# Antibody mutations against a Pantoea XRE family transcriptional regulator

The target, an XRE family transcriptional regulator from Pantoea: MDEHESVGRFLASLLAEYDMSVDKFCRRSGLREHEVRLILRDVMTVTPALAEKLGRVLYSPGFWLVRQAMSELRKLSHDS

The starting antibody Fv (H: marks heavy-chain residues, L: light-chain residues, and target residues have no prefix; each chain is numbered sequentially): VH: QVQLQQSGAELVRPGTSVKVSCKASGYTFTDYFMQWIKQRPGQGLEWIGVILPRFNATDYNANFKGKATLTADKSSSIVYMQLSSLTSDDSAVYFCARKGGEGVIAFGYWGQGTTLTVSS VL: DVVMTQTPLSLPVSLGDQASISCSSSQSLEDEDGENSLHWYLQKPGQSPKLLIYKASNRYSGVPDRFSGSGSGTYFTLKISRVEAEDLGVYFCSQRGTFPVTFGGGTKLEIK

Predicted complex (target, then binder):
């Protein structure tokens, strides 16, 4: 059974793949460390403004908005 | 021990499609990106694209968009690469690969390669 | 795409010789932390490539210390201090700092 889509897990996988620290990601994206850590914990919803900053470093803003939407849809599927 | 085991050689006709596979073992399949690389004789190495199996999240070299399609079967730990509309230019050895571990962004683990021959 | 250029294309040697292979890139591979995403692989006949050096100068696990990498920015060198028979094959440089990943054309290390 698939686990739900997780923007935080996907971001963590990308950081690990490119050997990129949270600090380096913050410098490249313009995100604050607190914002990145909340995204990694799946506590912060990826808004269009956050997606723009994520997209500066990896993929595109649209890609991240899709990841967030898929995460929400998967959560609804698992509420039963 | 990380292992990438690829499917066997393929001999196919032009204009058809082929699906080759890479089975992963010795690590958490869904946590690592899997890369695909093409090697034509005398042409060197060309990166095709990448998939993260947990999310079926793919990205491709522009030269392979429309040519290669990567998918993952999480239950079997297999990534598939489908190559479509085959021509003689697709004749090559194809490798799957993975990063070499923590701090090693380069490709430290490689499959044994799958030889594709497209002949009329 | 970042173009990787290797020289020489073929490097004939005698066993025990020192060998030196060069790789240049069409743009700098150095990131904001001073690290260079330049990697070296050896492909022996009939085998898949094997990682030798990552981030310009770090030897991968199990790689003998006769292999050393150096360089930064746009120019990099792989040295083999004393060539052994097991070192024969094709050497590739590669960058993974800019999408897409690109490789050099290869340098064949072979016996004179």
């Amino acid at each position: 059974m698939d686990e739900h889509e997780s923007v935080g897990r996907f971001l963590a996988s990308l950081l690990a793949e490119y050997d990129m620290s949270v600090d380096k990601f913050c410098r490249r994206s313009g995100l604050r460390e607190h914002e990145v850590r909340l995204i990694l914990r799946d506590v912060m919803t990826v808004t269009p403004a956050l997606a723009e900053k994520l997209g500066r470093v990896l993929y595109s803003p649209g890609f991240w908005l899709v990841r967030q939407a898929m995460s929400e849809l998967r959560k609804l599927s698992h509420d039963s | 021990q990380v292992q990438l085991q690829q499917s066997g050689a393929e001999l196919v006709r032009p204009g058809t499609s082929v699906k080759v596979s890479c089975k992963a073992s010795g690590y958490t399949f869904t946590d690592y990106f899997m890369q695909w690389i093409k090697q034509r004789p005398g042409q060197g190495l060309e990166w095709i694209g990448v998939i993260l199996p947990r999310f079926n999240a793919t990205d491709y070299n522009a030269n392979f968009k429309g040519k290669a399609t990567l998918t993952a079967d999480k239950s079997s730990s297999i990534v598939y690469m489908q190559l479509s509309s085959l021509t003689s230019d697709d004749s090559a050895v194809y490798f799957c690969a993975r990063k070499g571990g923590e701090g090693v962004i380069a490709f430290g683990y490689w499959g044994q390669g799958t030889t594709l021959t497209v002949s009329s | 795409d970042v173009v990787m250029t290797q020289t020489p294309l073929s490097l004939p040697v005698s066993l025990g010789d020192q060998a030196s292979i060069s790789c240049s890139s069409s743009q700098s591979l150095e990131d904001e932390d001073g690290e260079n995403s330049l990697h070296w692989y050896l492909q022996k006949p009939g085998q898949s490539p094997k990682l030798l050096i990552y981030k310009a100068s770090n030897r991968y696990s199990g790689v003998p210390d006769r292999f050393s990498g150096s360089g930064s920015g746009t120019y990099f060198t792989l040295k083999i201090s004393r060539v052994e028979a097991e070192d024969l094959g094709v050497y590739f440089c590669s960058q993974r700092g800019t999408f897409p990943v690109t490789f050099g054309g290869g340098t064949k290390l072979e016996i004179k």

All structures and binding outcomes here are computed predictions, not measurements.

## H:T58→V

What happens when valine replaces this CDR-H2 threonine?

Predicted binding is essentially unchanged. Both similarly sized side chains only graze target Y59, so the hydroxyl appears to contribute little. The parent sequence stays as it is.

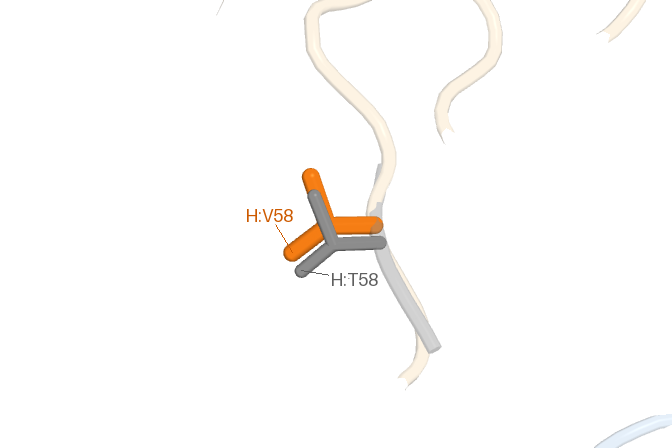
H:T58→V, with no target residue near enough to draw; close-ups show old side chains in gray, new ones in orange and target residues in blue. Each close-up shows one of several predicted models, with close polar atoms joined by dashes; the text follows the consensus of the predictions, so the two can differ.

## H:R54→G + L:G97→D

How does the antibody fare with one arginine fewer in CDR-H2 and an added aspartate in CDR-L3?

Predicted binding is improved. H:R54 forms a salt bridge with target E3 but also lies against the like-charged R9. Glycine gives up both and just brushes target H4. L:D97 comes marginally within reach of target R28, where glycine had no lasting contact.

Meanwhile, target D19 gains a salt bridge from H:K99 and hydrogen bonds from the CDR-H3 backbone, and L:E35 no longer sits close to it. Less repulsion and a better-held D19 may explain the gain, though neither mutation can be credited alone. Both enter the parent sequence.

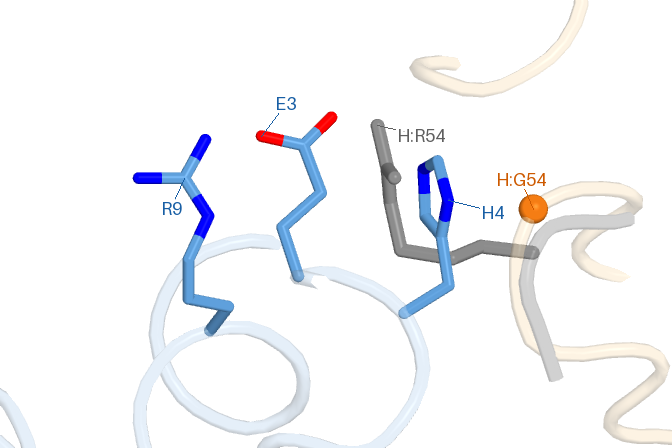
H:R54→G with target E3, H4 and R9.

## H:F55→Y + H:K99→R

What do two conservative swaps, in CDR-H2 and CDR-H3, achieve?

The pair is predicted to diminish binding. H:Y55 keeps phenylalanine's contacts with target H4 and F10, trades R9 for E5, and adds hydrogen bonds to F10 and R67. H:R99 forms a salt bridge with target E17, but loses lysine's bridge to D19 and hydrogen bond to the A16 backbone.

The CDR-H3 backbone also lets go of D19. That broken network plausibly outweighs the new bonds, although the two effects are not separated. Neither mutation is kept.

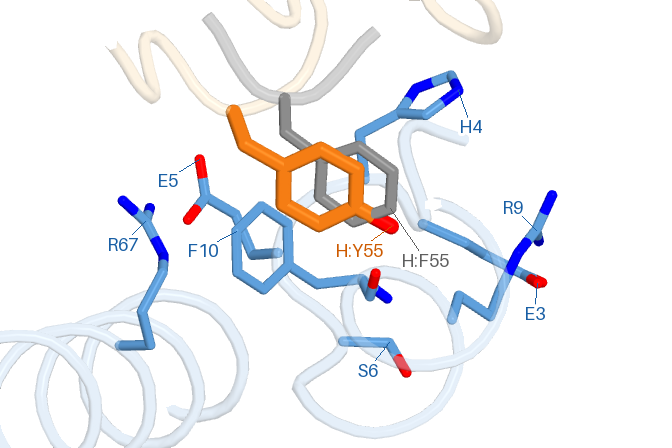
H:F55→Y with target E3, H4, E5, S6, R9, F10 and R67.

## H:A57→I + L:D33→Q

What follows from enlarging a CDR-H2 side chain while neutralizing one in CDR-L1?

Predicted affinity is lower. H:I57 extends alanine's contact with target F10 to F63 and R67. However, L:D33 has salt bridges to target K24 and R27, and neutral glutamine only skims those residues and S21. The lost charge pairing may cost more than the extra packing returns. The mutant is set aside.

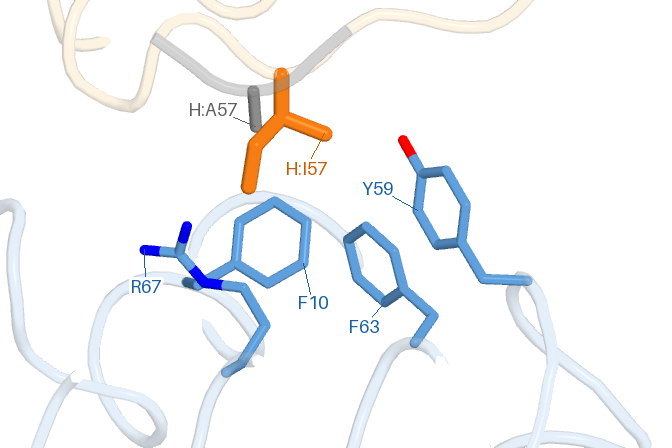
H:A57→I with target F10, Y59, F63 and R67.

## H:L52→A

How does trimming this CDR-H2 leucine affect the complex?

It is predicted to boost binding. Leucine rests against target F10, which alanine hardly reaches. Yet H:F55 now meets target S13, and H:F33 and H:K99 gain backbone-mediated hydrogen bonds with E17, while L:R96 loses its packing against E17 but retains the salt bridge.

The smaller residue may let neighboring loops settle more favorably against the target helix. H:A52 joins the parent sequence.

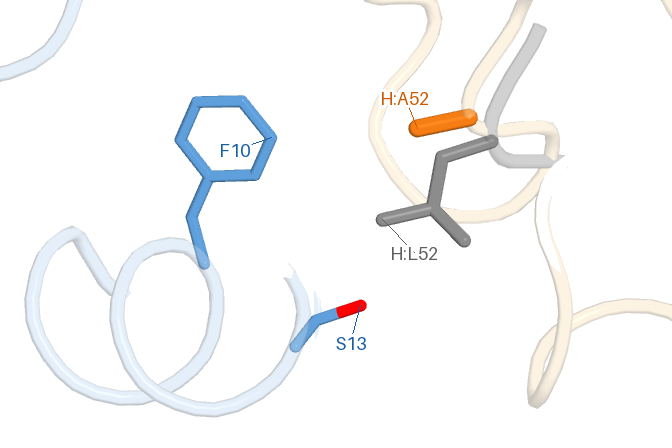
H:L52→A with target F10 and S13.

## H:G101→N + L:D31→N

What is the effect of placing asparagine in both CDR-H3 and CDR-L1?

Predicted binding is sharply reduced. L:D31 lies against target K24 and forms a salt bridge with it, whereas uncharged asparagine keeps only a faint contact. H:N101 loses glycine's slight touch on target D19.

H:K99 also loses its hydrogen bond to target A16, and H:T30 and H:F55 leave target H4. The missing charge, a loop disturbed by replacing flexible glycine, or both could be responsible. The parent sequence is retained.

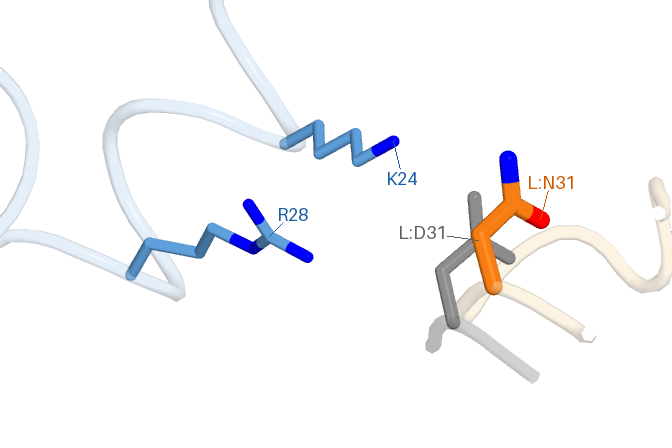
L:D31→N with target K24 and R28.

## H:K99→Y

What happens with an aromatic ring in place of this CDR-H3 lysine?

Predicted affinity is much lower. Lysine hydrogen-bonds to the backbone of target A16 and E17 and pairs with D19. Tyrosine lies against E17 and Y18 but makes none of those bonds, and H:G103 and H:I105 lose their backbone bonds to D19.

A new bridge from L:K55 to D19 does not compensate. Together with the arginine mutant, this suggests that lysine's geometry matters as well as its charge. H:K99 stays.

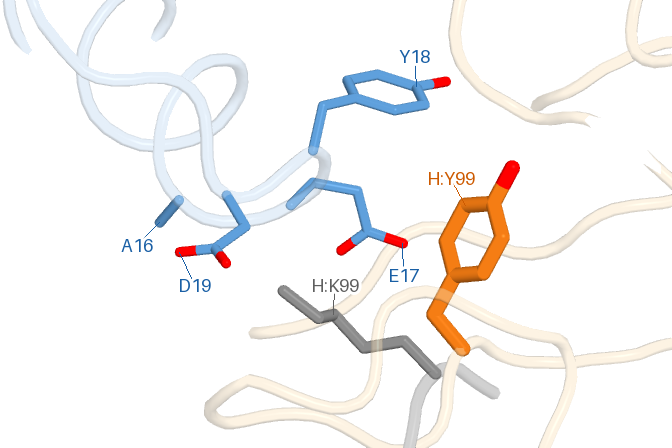
H:K99→Y with target A16, E17, Y18 and D19.

## H:T30→W + L:R96→G

How does a bulkier CDR-H1 residue combine with the removal of a CDR-L3 side chain?

The combination is predicted to diminish binding greatly. Tryptophan gives up threonine's contact with target H4 and merely grazes S13. Glycine loses both arginine's salt bridge to target E17 and its packing against Y18.

L:F99 moves against Y18 and L:K55 pairs with D19, but H:K99 loses its bonds to A16 and D19. Disruption of this acidic region is a likely cause, though tryptophan may share the blame. Both mutations are dropped.

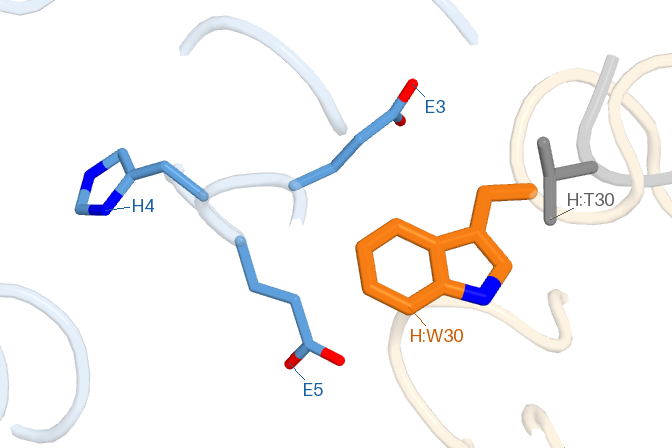
H:T30→W with target E3, H4 and E5.

## H:F55→L

What comes of exchanging this CDR-H2 ring for a branched hydrophobic side chain?

Predicted binding is reduced. Phenylalanine spans target H4, R9, F10 and S13, and its backbone hydrogen-bonds to R67. Leucine retains only H4 and F10, and H:T30 also parts from target H4. The broad ring seems to cover this surface better, so H:F55 remains.

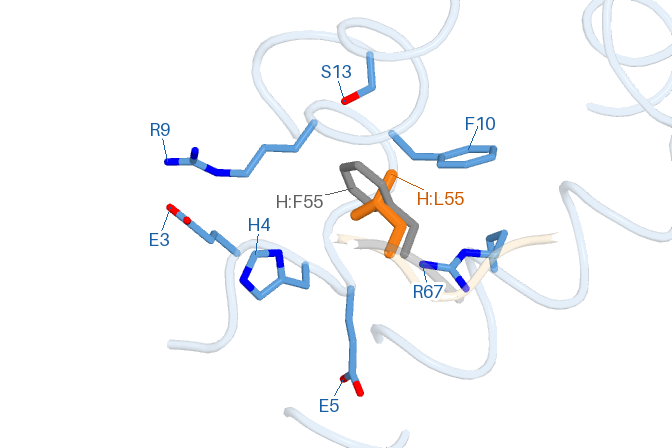
H:F55→L with target E3, H4, E5, R9, F10, S13 and R67.

## H:D59→E

Does lengthening this acidic CDR-H2 side chain matter?

Predicted affinity is about the same. Either residue rests against target Y59 without forming a salt bridge, so the additional methylene apparently offers nothing new. The parent sequence keeps aspartate.

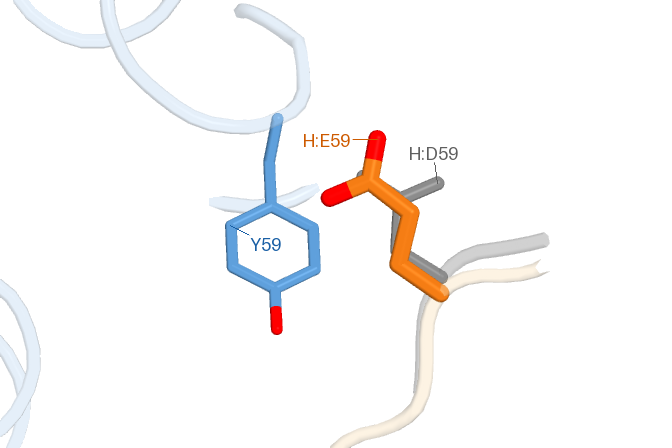
H:D59→E with target Y59.

## H:A57→I

What does this CDR-H2 isoleucine do as a single mutation?

Predicted affinity is higher. Where alanine meets only target F10, isoleucine reaches F10, Y59, F63 and R67, a largely aromatic patch suited to a hydrophobic side chain. The H:T58 backbone gains a hydrogen bond to target Y59, while that of H:F55 loses its bond to R67.

This points to L:D33→Q as the liability in the earlier pair, although the parent sequence has since acquired H:A52. H:I57 is carried forward.

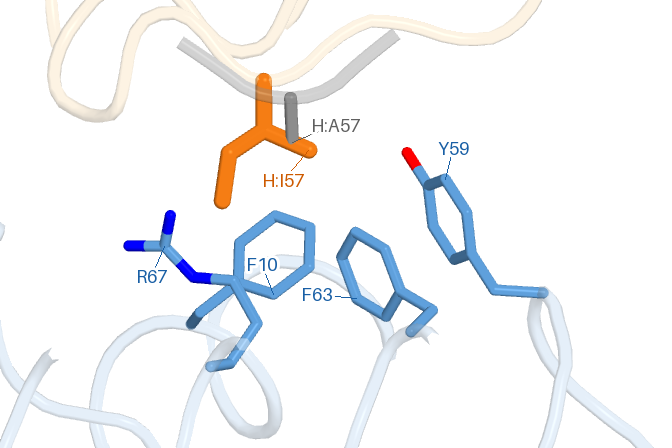
H:A57→I with target F10, Y59, F63 and R67.

## H:T58→V

How does this valine fare with isoleucine now beside it?

Predicted binding is effectively unchanged. The hydrogen bond to target Y59 comes from the binder's backbone, so valine preserves it. An added contact between L:E32 and target K24 makes no evident difference, and threonine stays.

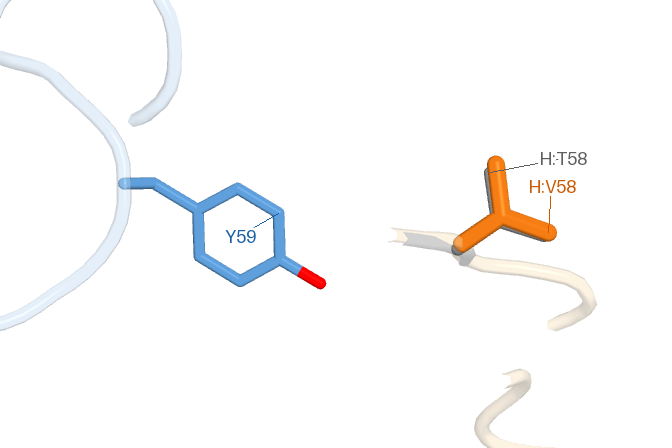
H:T58→V with target Y59.

## H:N56→G

What results from removing this CDR-H2 side chain?

Predicted affinity holds about level. Neither asparagine nor glycine engages the target consistently, and the loop appears to tolerate either. The mutation is not adopted.

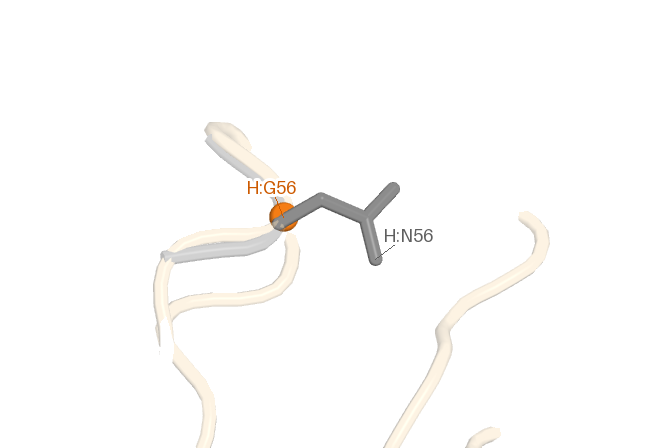
H:N56→G, with no target residue near enough to draw.

## H:F33→G

What happens when glycine replaces this CDR-H1 phenylalanine?

The mutation is predicted to diminish binding severely. The ring lies across target S13, L14 and E17, and glycine keeps only the backbone hydrogen bond to E17. The bond between H:T58 and target Y59 also disappears. Removing the ring probably leaves a gap against the helix, and the parent sequence keeps H:F33.

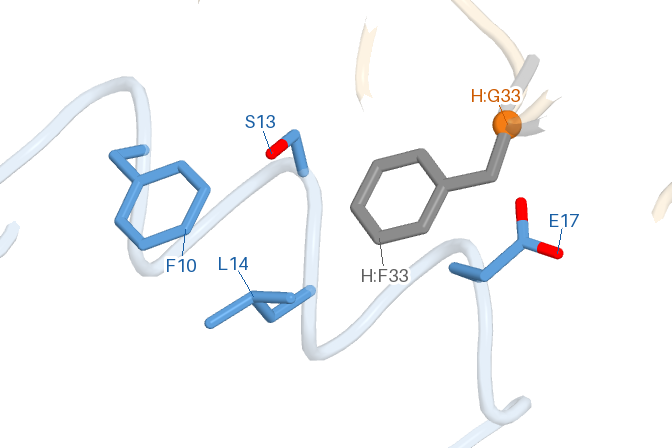
H:F33→G with target F10, S13, L14 and E17.

## H:Y32→G

How does the same substitution play out at the neighboring tyrosine?

Predicted binding is reduced. Tyrosine has only a glancing contact with target E17, so its direct contacts hardly explain the result. With glycine, however, H:F33 and H:K99 lose hydrogen bonds to E17, and H:T58 loses its bond to target Y59.

New contacts from H:F33 to target F10 and from L:K55 to D19 do not make up the difference. The tyrosine may help hold the loops in position, and it is retained.

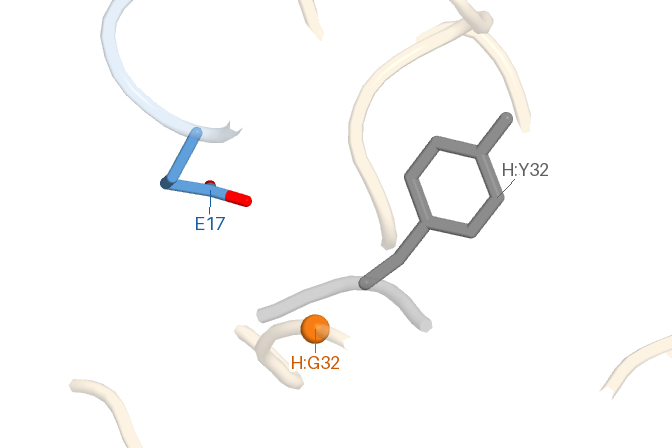
H:Y32→G with target E17.

## What this target wants from a binder

The best design carries H:R54→G + L:G97→D + H:L52→A + H:A57→I. Its predicted binding is greatly improved over the start, and its interface is modelled with confidence.

Its sequence is: VH: QVQLQQSGAELVRPGTSVKVSCKASGYTFTDYFMQWIKQRPGQGLEWIGVIAPGFNITDYNANFKGKATLTADKSSSIVYMQLSSLTSDDSAVYFCARKGGEGVIAFGYWGQGTTLTVSS VL: DVVMTQTPLSLPVSLGDQASISCSSSQSLEDEDGENSLHWYLQKPGQSPKLLIYKASNRYSGVPDRFSGSGSGTYFTLKISRVEAEDLGVYFCSQRDTFPVTFGGGTKLEIK

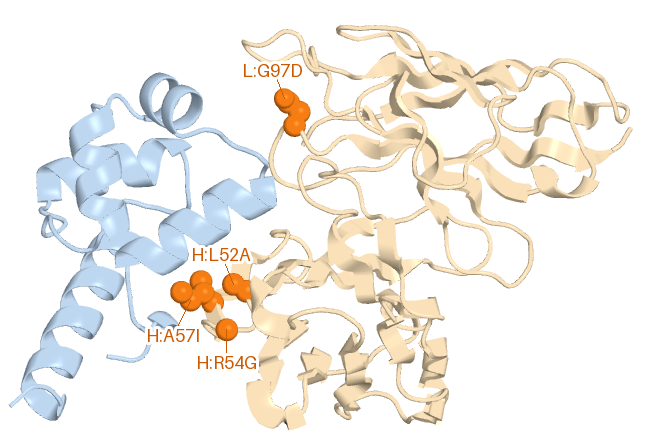
The whole final complex, with the target in pale blue, the binder in pale orange and side chains that differ from the start as orange spheres.

The predictions favor hydrophobic coverage of the target's first helix and the aromatic patch beside it. Phenylalanine suits H:33, over target S13, L14 and E17, and H:55, over target H4, R9 and F10. Isoleucine at H:57 reaches target F10, Y59, F63 and R67. Nearby, small residues are favored at H:52 and, on the evidence of a paired mutation, at H:54.

They also favor complementary charges. The target's acidic E17–D19 stretch is held by H:K99 and L:R96, with hydrogen bonds from H:Q35 and the CDR-H3 backbone. Its basic K24, R27 and R28 pair with L:D31, L:D33 and L:E32, respectively. The conservative swaps at H:58 and H:59, and glycine at H:56, make little predicted difference.

The changes to avoid are removing the rings at H:32, H:33 or H:55 and replacing H:K99. Neutralizing the CDR-L1 aspartates or removing L:R96 also looks unfavorable, though each was tried only alongside another mutation.